Mutating a minibinder against a putative nitroreductase

The target is a putative NAD(P)H nitroreductase from Sandaracinus amylolyticus.

Target sequence: MMDAMELLLSRRSLGKLGEPAPEGAALDRILRVALRAPDHGALRPWRVLLIRGEARARFGEVMADSLKRRKPSVSDEDLARERDKALRAPLLVIVAASYKTGGKNIPEVEQLLSAGCVAYGLEIAAQAEGFGAIWKTGDAVYDRAVHERLGLGESEHIVGVLYVGTPTMVPPDGARPSVESIVSEWRG

Starting binder sequence: MDEFEFFEYYLENLDSPGFEDDIEQYYQQEKDSLSPEAQKAFKELMDNPDMDEQELWRIFEEFKKKRR

Computed backbone of the complex, before any changes:
Amino acid sequence: MMDAMELLLSRRSLGKLGEPAPEGAALDRILRVALRAPDHGALRPWRVLLIRGEARARFGEVMADSLKRRKPSVSDEDLARERDKALRAPLLVIVAASYKTGGKNIPEVEQLLSAGCVAYGLEIAAQAEGFGAIWKTGDAVYDRAVHERLGLGESEHIVGVLYVGTPTMVPPDGARPSVESIVSEWRG
Amino acid sequence: MDEFEFFEYYLENLDSPGFEDDIEQYYQQEKDSLSPEAQKAFKELMDNPDMDEQELWRIFEEFKKKRR
């Protein structure tokens, strides 16, 4: 089992992913870790959709339909490439913010941040279980027609689509900014 | 990872808020080992940040043709 700091310090996106996907107990642990996301007011302002197997191809069609709607002049090759994005990992995890209006007056930005923590938690937990992941968006995830095909309501917004699987290639790690470049002391 | 593999990987992941790889960093580290065709393709990509994904893929396909 990897040390917790080692895990956190080594987190990175891995976009070349194959079988196996997490399943069974490993998948259950990954999902349960994500539920530890901070959640002001205990609103649970998120939904998680799993897409795997043949359903990935159907989601690929949803994304390609979105591209064609947004850019009617794209080539068939462009549409095929968009469709194939859904097949780049054996498991796709859609994380959506699901804003709550119940009487606690919690700002939507805090609810959105909580859903972001769900997505981050999924990525870290996948890494802890020996898998890789990459958090993706793209123009399709902001298309209301895509939301409707996924059964998401008007108060629901996709935070990201996590592509999850077994890494098949690990690229060189990129540099990170220095702590000094982003951290300062406030002295009043 | 060779110049084709990196360029393709970069394009595949442009829509990732978690993607930490930097096209300019790669170019500066590797520019002396890149082919002239690769140097031109990377510069075109870096000089045109508003280019859409479909157009970027066309640049990559042109790059592949000239190297083969």
């Amino acid at each position: 089992m990897m040390d917790a700091m080692e895990l956190l310090l080594s987190r990175r996106s891995l976009g070349k992913l194959g079988e196996p996907a997490p399943e069974g107990a490993a998948l259950d642990r990954i999902l349960r870790v994500a539920l530890r996301a901070p959640d002001h007011g205990a609103l649970r302002p998120w939904r998680v959709l799993l897409i795997r197997g043949e359903a990935r191809a159907r989601f690929g069609e949803v994304m390609a339909d979105s591209l064609k709607r947004r850019k009617p002049s794209v080539s068939d090759e462009d549409l095929a490439r968009e469709r194939d994005k859904a097949l780049r990992a054996p498991l796709l995890v859609i994380v959506a913010a699901s804003y709550k209006t119940g009487g606690k007056n919690i700002p939507e930005v805090e609810q959105l941040l909580s859903a972001g923590c769900v997505a981050y938690g999924l990525e870290i937990a996948a890494q802890a279980e020996g898998f890789g992941a990459i958090w993706k968006t793209g123009d399709a995830v902001y298309d209301r027609a895509v939301h409707e095909r996924l059964g998401l309501g008007e108060s629901e917004h996709i935070v990201g689509v996590l592509y999850v699987g077994t890494p098949t290639m690990v690229p060189p790690d990129g540099a990170r900014p220095s702590v000094e470049s982003i951290v300062s002391e406030w002295r009043g | 990872m060779d110049e084709f593999e990196f360029f393709e990987y970069y394009l595949e992941n442009l829509d990732s808020p978690g993607f930490e790889d930097d096209i300019e960093q790669y170019y500066q580290q590797e520019k002396d080992s890149l082919s002239p065709e690769a140097q031109k393709a990377f510069k075109e990509l870096m000089d045109n940040p508003d280019m859409d994904e479909q157009e970027l893929w066309r640049i990559f396909e042109e790059f592949k043709k000239k190297r083969r």

All structures here, and all verdicts on whether binding rises, falls or holds, are computed rather than measured.

The first step is P17I, and the variant is predicted to bind on par with the starting design. The binder's Pro17 lies in a loop against the target's Trp135, Lys136 and Thr137. Isoleucine keeps touching Trp135 and Thr137 and, having the backbone NH that proline lacks, forms a backbone hydrogen bond with Trp135. The lost Lys136 contact may offset this. The starting sequence remains the working design.

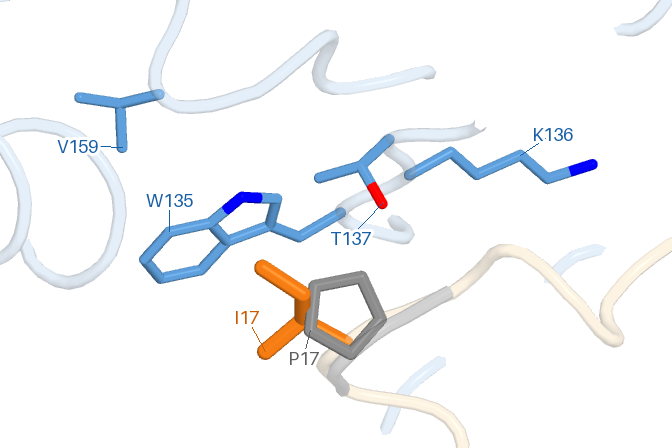
P17I near the target's Trp135, Lys136 and Thr137, with the old side chain gray, the new one orange and target residues blue. Each close-up shows one of several predicted models, with close polar atoms joined by dashes; only those that persist from model to model count as bonds in the text.

It would seem from the prediction that E12F leaves affinity lower. Glu12, in the binder's first helix, forms a salt bridge with the target's Lys16 and rests against its Arg88. Phenylalanine still touches Arg88 but loses the salt bridge and a backbone hydrogen bond to Arg88. This basic patch probably suits an acid better than a ring, and Glu12 stays.

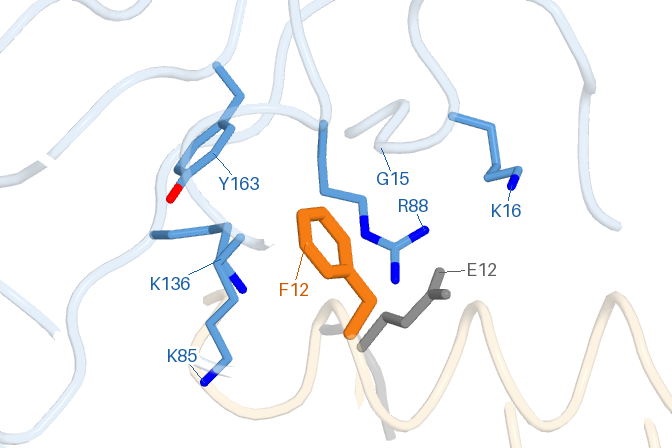
E12F among the target's Lys16, Arg88 and Lys136.

With Y9T+S16V in place, the binder is expected to bind worse. Its Tyr9 lies across the target's Gly15, Lys16, Met169 and Pro171 and hydrogen-bonds to the Gly15 backbone. Its Ser16 touches the target's Ile134 and hydrogen-bonds to the Trp135 backbone. Threonine is much shorter than tyrosine and valine has no hydroxyl, but the variant cannot be placed reliably on the target, so the cause is uncertain. Neither mutation is kept.

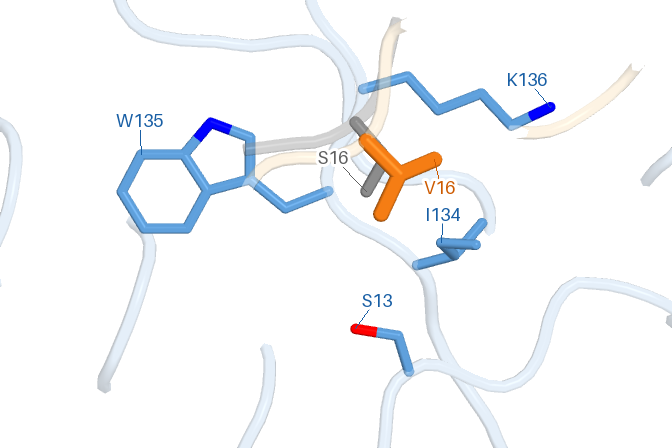
S16V beside the target's Ile134, Trp135 and Lys136.

According to the model, D15F+Q54L likely diminishes binding. The binder's Asp15 nestles against the target's Lys136 and Thr137, with backbone hydrogen bonding to the latter, whereas phenylalanine only grazes Thr137 and Gly138. In the binder's fourth helix, leucine still reaches the target's Lys71 and Asp78 but cannot make the hydrogen bond that Gln54 makes to Lys71. Either polar loss could be responsible, and the pair is dropped.

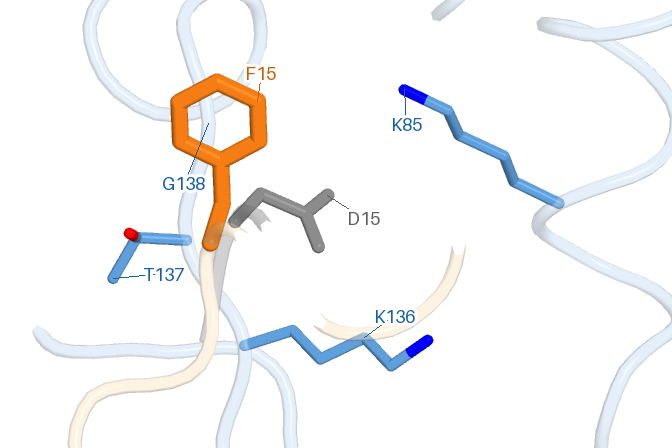
D15F near the target's Lys136, Thr137 and Gly138.

The G18R+Q54R variant is predicted to show weaker binding than the working design. The binder's Gly18 has a backbone hydrogen bond to the target's Ser13; arginine loses it and hardly touches the target, while the neighboring Pro17 slips off the target's Trp135. At binder position 54, arginine replaces the hydrogen bond to the target's Lys71 with a close approach of positive charges, which is presumably repulsive. Both mutations are discarded.

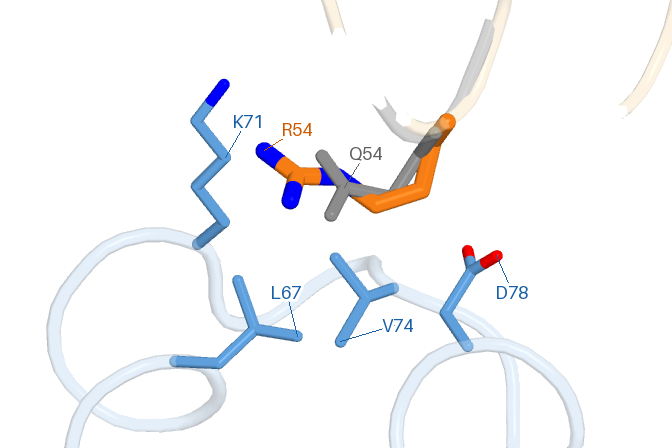
Q54R with the target's Leu67, Lys71, Val74 and Asp78.

Y9Q+Q54N appears to leave predicted affinity lower. Glutamine lacks the broad ring that the binder's Tyr9 lays on the target, and asparagine may be too short to reach the target's Lys71. These are guesses, since the model settles on no dependable arrangement of the complex. The working design is unchanged.

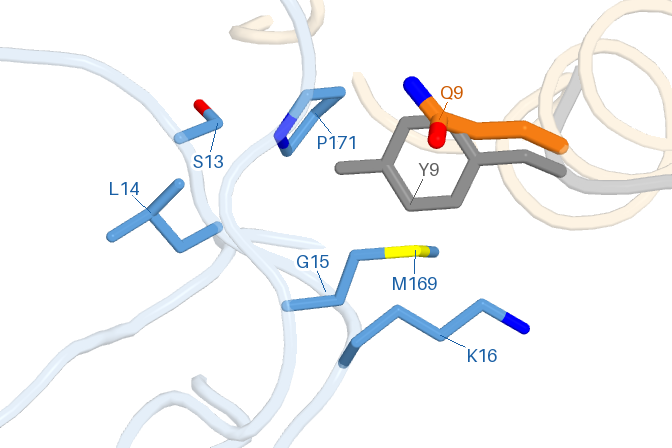
Y9Q near the target's Gly15, Lys16, Met169 and Pro171.

With F19W, the modelled binder holds the target about as well as before. Phe19, in the binder's second helix, only brushes the target's Ser13 and Ile134, and tryptophan does the same. The larger ring apparently finds nothing more to grip, so Phe19 stays.

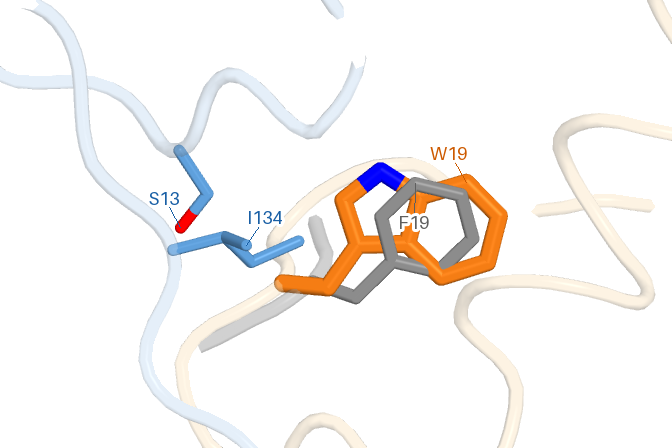
F19W with the target's Ser13 and Ile134.

The model suggests that Q25A+Y26F enhances binding. In the binder's second helix, Gln25 only skims the target's Ala175, and Tyr26 has no lasting contact. Now Ala25 sits against the target's Gly174, and Phe26 against its Pro171 and Pro172. The binder's Asp21 and Asp22 also reach the target's Arg176, the latter through a salt bridge, and Gln29 meets Pro172, although the binder's Met1 leaves Pro171. A small side chain and a nonpolar ring may together let the helix settle against this proline-rich loop. The pair enters the working design.

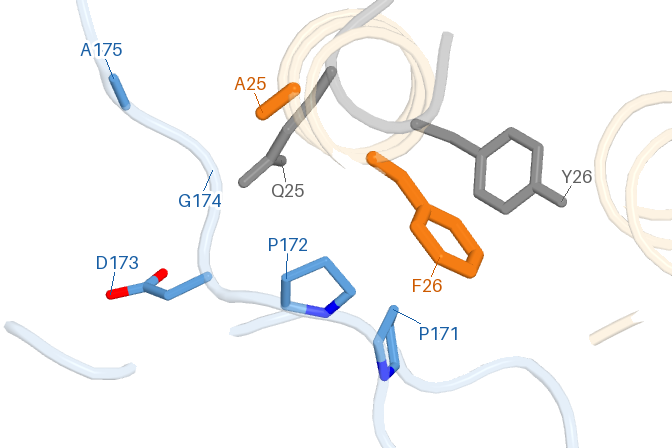
Q25A+Y26F along the target's Pro171 to Ala175, with the old binder laid onto the new pose.

The E12K+F26R variant is expected to bind far more weakly than the new working design. Lysine at binder position 12 forfeits the salt bridge to the target's Lys16, and arginine at 26 all but loses the target's prolines. The binder's Asp21 and Asp22 also let go of the target's Arg176. Its Asp15 gains salt bridges to the target's Lys85 and Lys136, evidently too little to compensate. The blame cannot be divided, and neither mutation is kept.

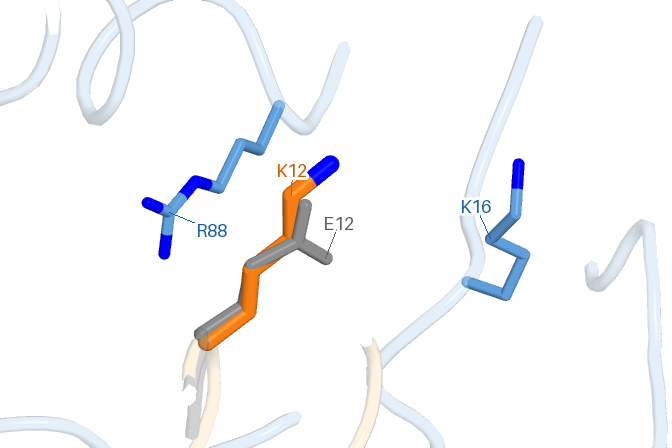
E12K beside the target's Lys16 and Arg88.

It would seem that P17I+D22E leaves computed affinity higher. The binder's Ile17 again forms a backbone hydrogen bond with the target's Trp135 and touches Thr137. At binder position 22, the longer glutamate trades the salt bridge to the target's Arg176 for one to Arg12, lies against Arg12 and Ser13, and hydrogen-bonds to the Ser13 backbone, despite nearing the acidic Asp173. The binder's Phe26 also gains the target's Met169. P17I alone made little difference earlier, which points toward D22E, but the background has since changed. Both are carried forward.

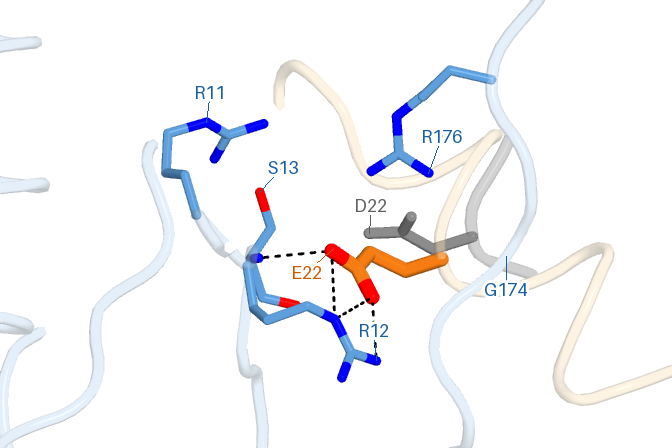
D22E among the target's Arg11, Arg12, Ser13 and Arg176.

With E22G in place, the binder is predicted to bind much worse. Glycine gives up all of the glutamate's contacts with the target's Arg12 and Ser13, and the binder's Asp21 and Phe26 lose the target's Arg176 and Met169, respectively. Glycine also tends to loosen helices, which may add to the cost. Contacts gained elsewhere do not make up for it, and this single mutation marks Glu22 as worth keeping.

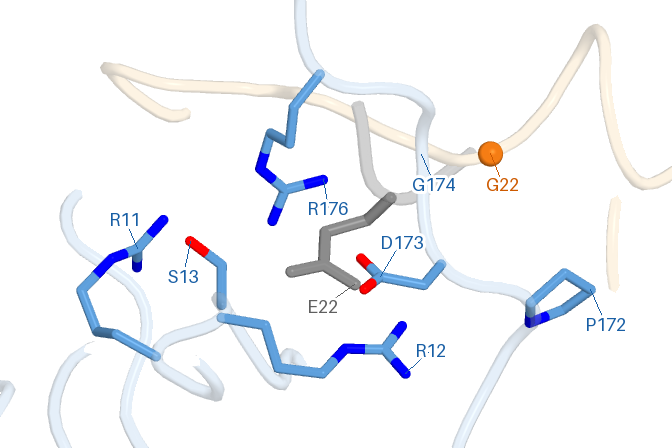
E22G with the target's Arg12, Ser13, Pro172, Asp173 and Gly174.

Going by the model, S16A likely has no effect on binding. In the working design, the binder's Ser16 simply touches the target's Ile134, and alanine does too. The hydroxyl seems dispensable here, but with nothing gained, serine stays.

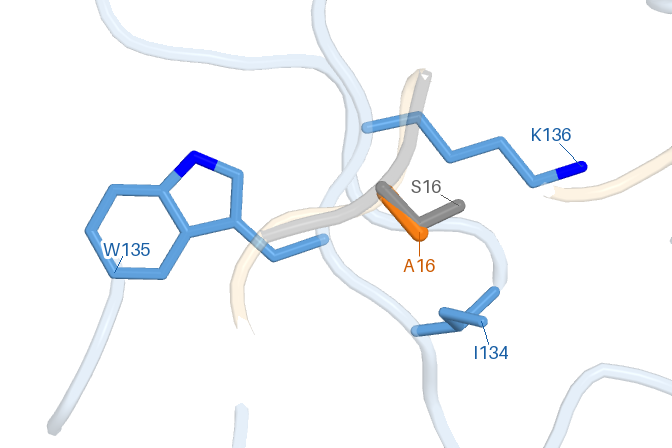
S16A beside the target's Ile134, Trp135 and Lys136.

The S16A+G18D variant should, by prediction, bind about as well as the working design. The binder's Ala16 keeps touching the target's Ile134. Where Gly18 scarcely meets the target, aspartate forms salt bridges with its Arg11 and Arg176 and hydrogen-bonds to Ser13, though close to the acidic Glu123. Meanwhile the binder's Glu22 switches from the target's Arg12 to Arg176, so gains and losses may cancel. The pair is not adopted.

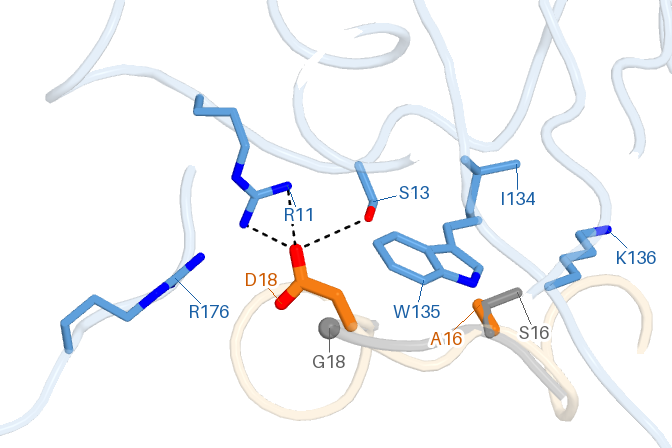
S16A+G18D with the target's Arg11, Ser13, Ile134 and Arg176.

Y10F appears to leave modelled affinity higher. Neither tyrosine nor phenylalanine at this position in the binder's first helix keeps contact with the target, and the only new contact is between the binder's Phe19 and the target's Ile134. The contacts do not really explain the gain, which may come from packing within the binder. Phe10 joins the working design.

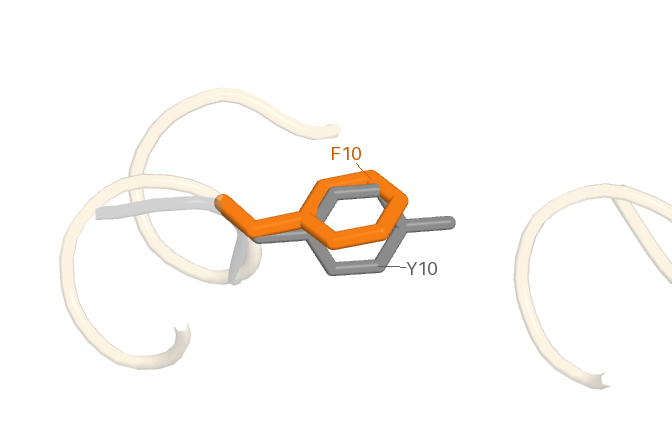
Y10F, with no target residue close enough to be drawn.

With G18D+D21Q, the binder is expected to bind better. Its Asp18 forms a salt bridge with the target's Arg11 and hydrogen-bonds to Ser13, where glycine had no lasting contact, while Gln21 gives up the salt bridge of Asp21 to the target's Arg176. The binder's Phe6 gains the target's Met169 and Pro172, and its Asp15 pairs with Lys136, though the binder's Phe19 and Phe26 lose contacts. Removing one acid may ease charge crowding as another arrives, but neither mutation is tested alone. Both are kept.

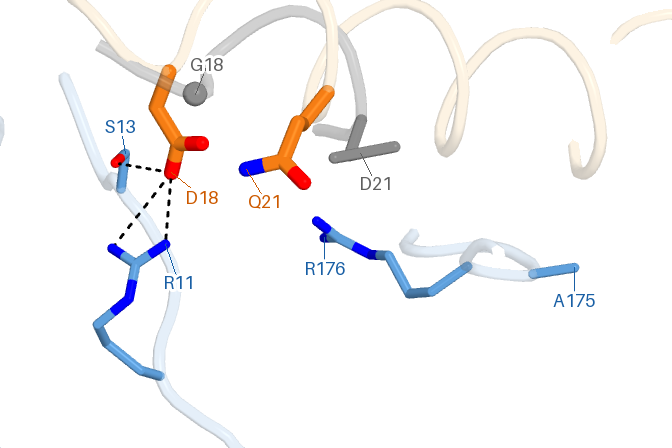
G18D+D21Q near the target's Arg11, Ser13 and Arg176.

The best design overall carries Y10F+P17I+G18D+D21Q+D22E+Q25A+Y26F and is predicted to bind far better than the starting one, with a confidently modelled interface.

Final binder sequence: MDEFEFFEYFLENLDSIDFEQEIEAFYQQEKDSLSPEAQKAFKELMDNPDMDEQELWRIFEEFKKKRR

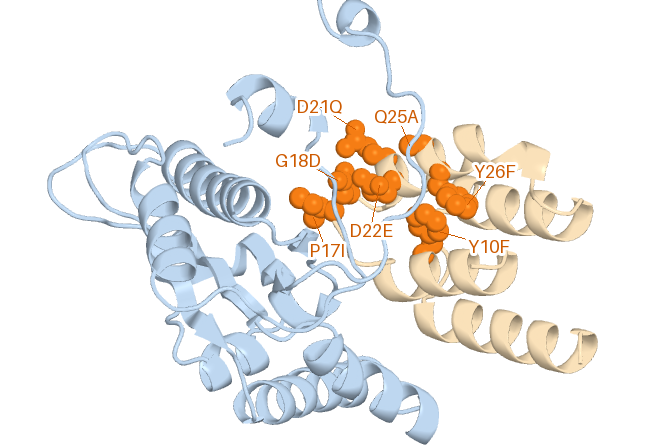
The final complex, with the target pale blue, the binder pale orange and side chains that differ from the start as orange spheres.

The predictions favor a binder that meets this target's basic residues with well-placed acids. The clearest cases are the binder's Glu22, facing the target's Arg12 and Arg176, and its Glu12, facing Lys16. Binder Asp18 and Asp15 add pairings with the target's Arg11, Lys85 and Lys136. Along the target's Met169 to Gly174, the favored design offers aromatic rings at binder positions 6, 9 and 26 and a small alanine at 25. Its Ile17 hydrogen-bonds through the backbone to the target's Trp135, and its Gln54 hydrogen-bonds to Lys71. The binder's Asp52, Glu53 and Trp57 also contact the target but are untested, while its Phe10 seems to help indirectly.

The predictions argue against stripping the acid from binder position 12 or 22. On the weaker evidence of paired mutations, they also disfavor positive charges at 12, 18, 26 or 54, a ring at 15, and the replacement of Tyr9 or Gln54. Alanine at 16 and tryptophan at 19 are tolerated, with no predicted gain.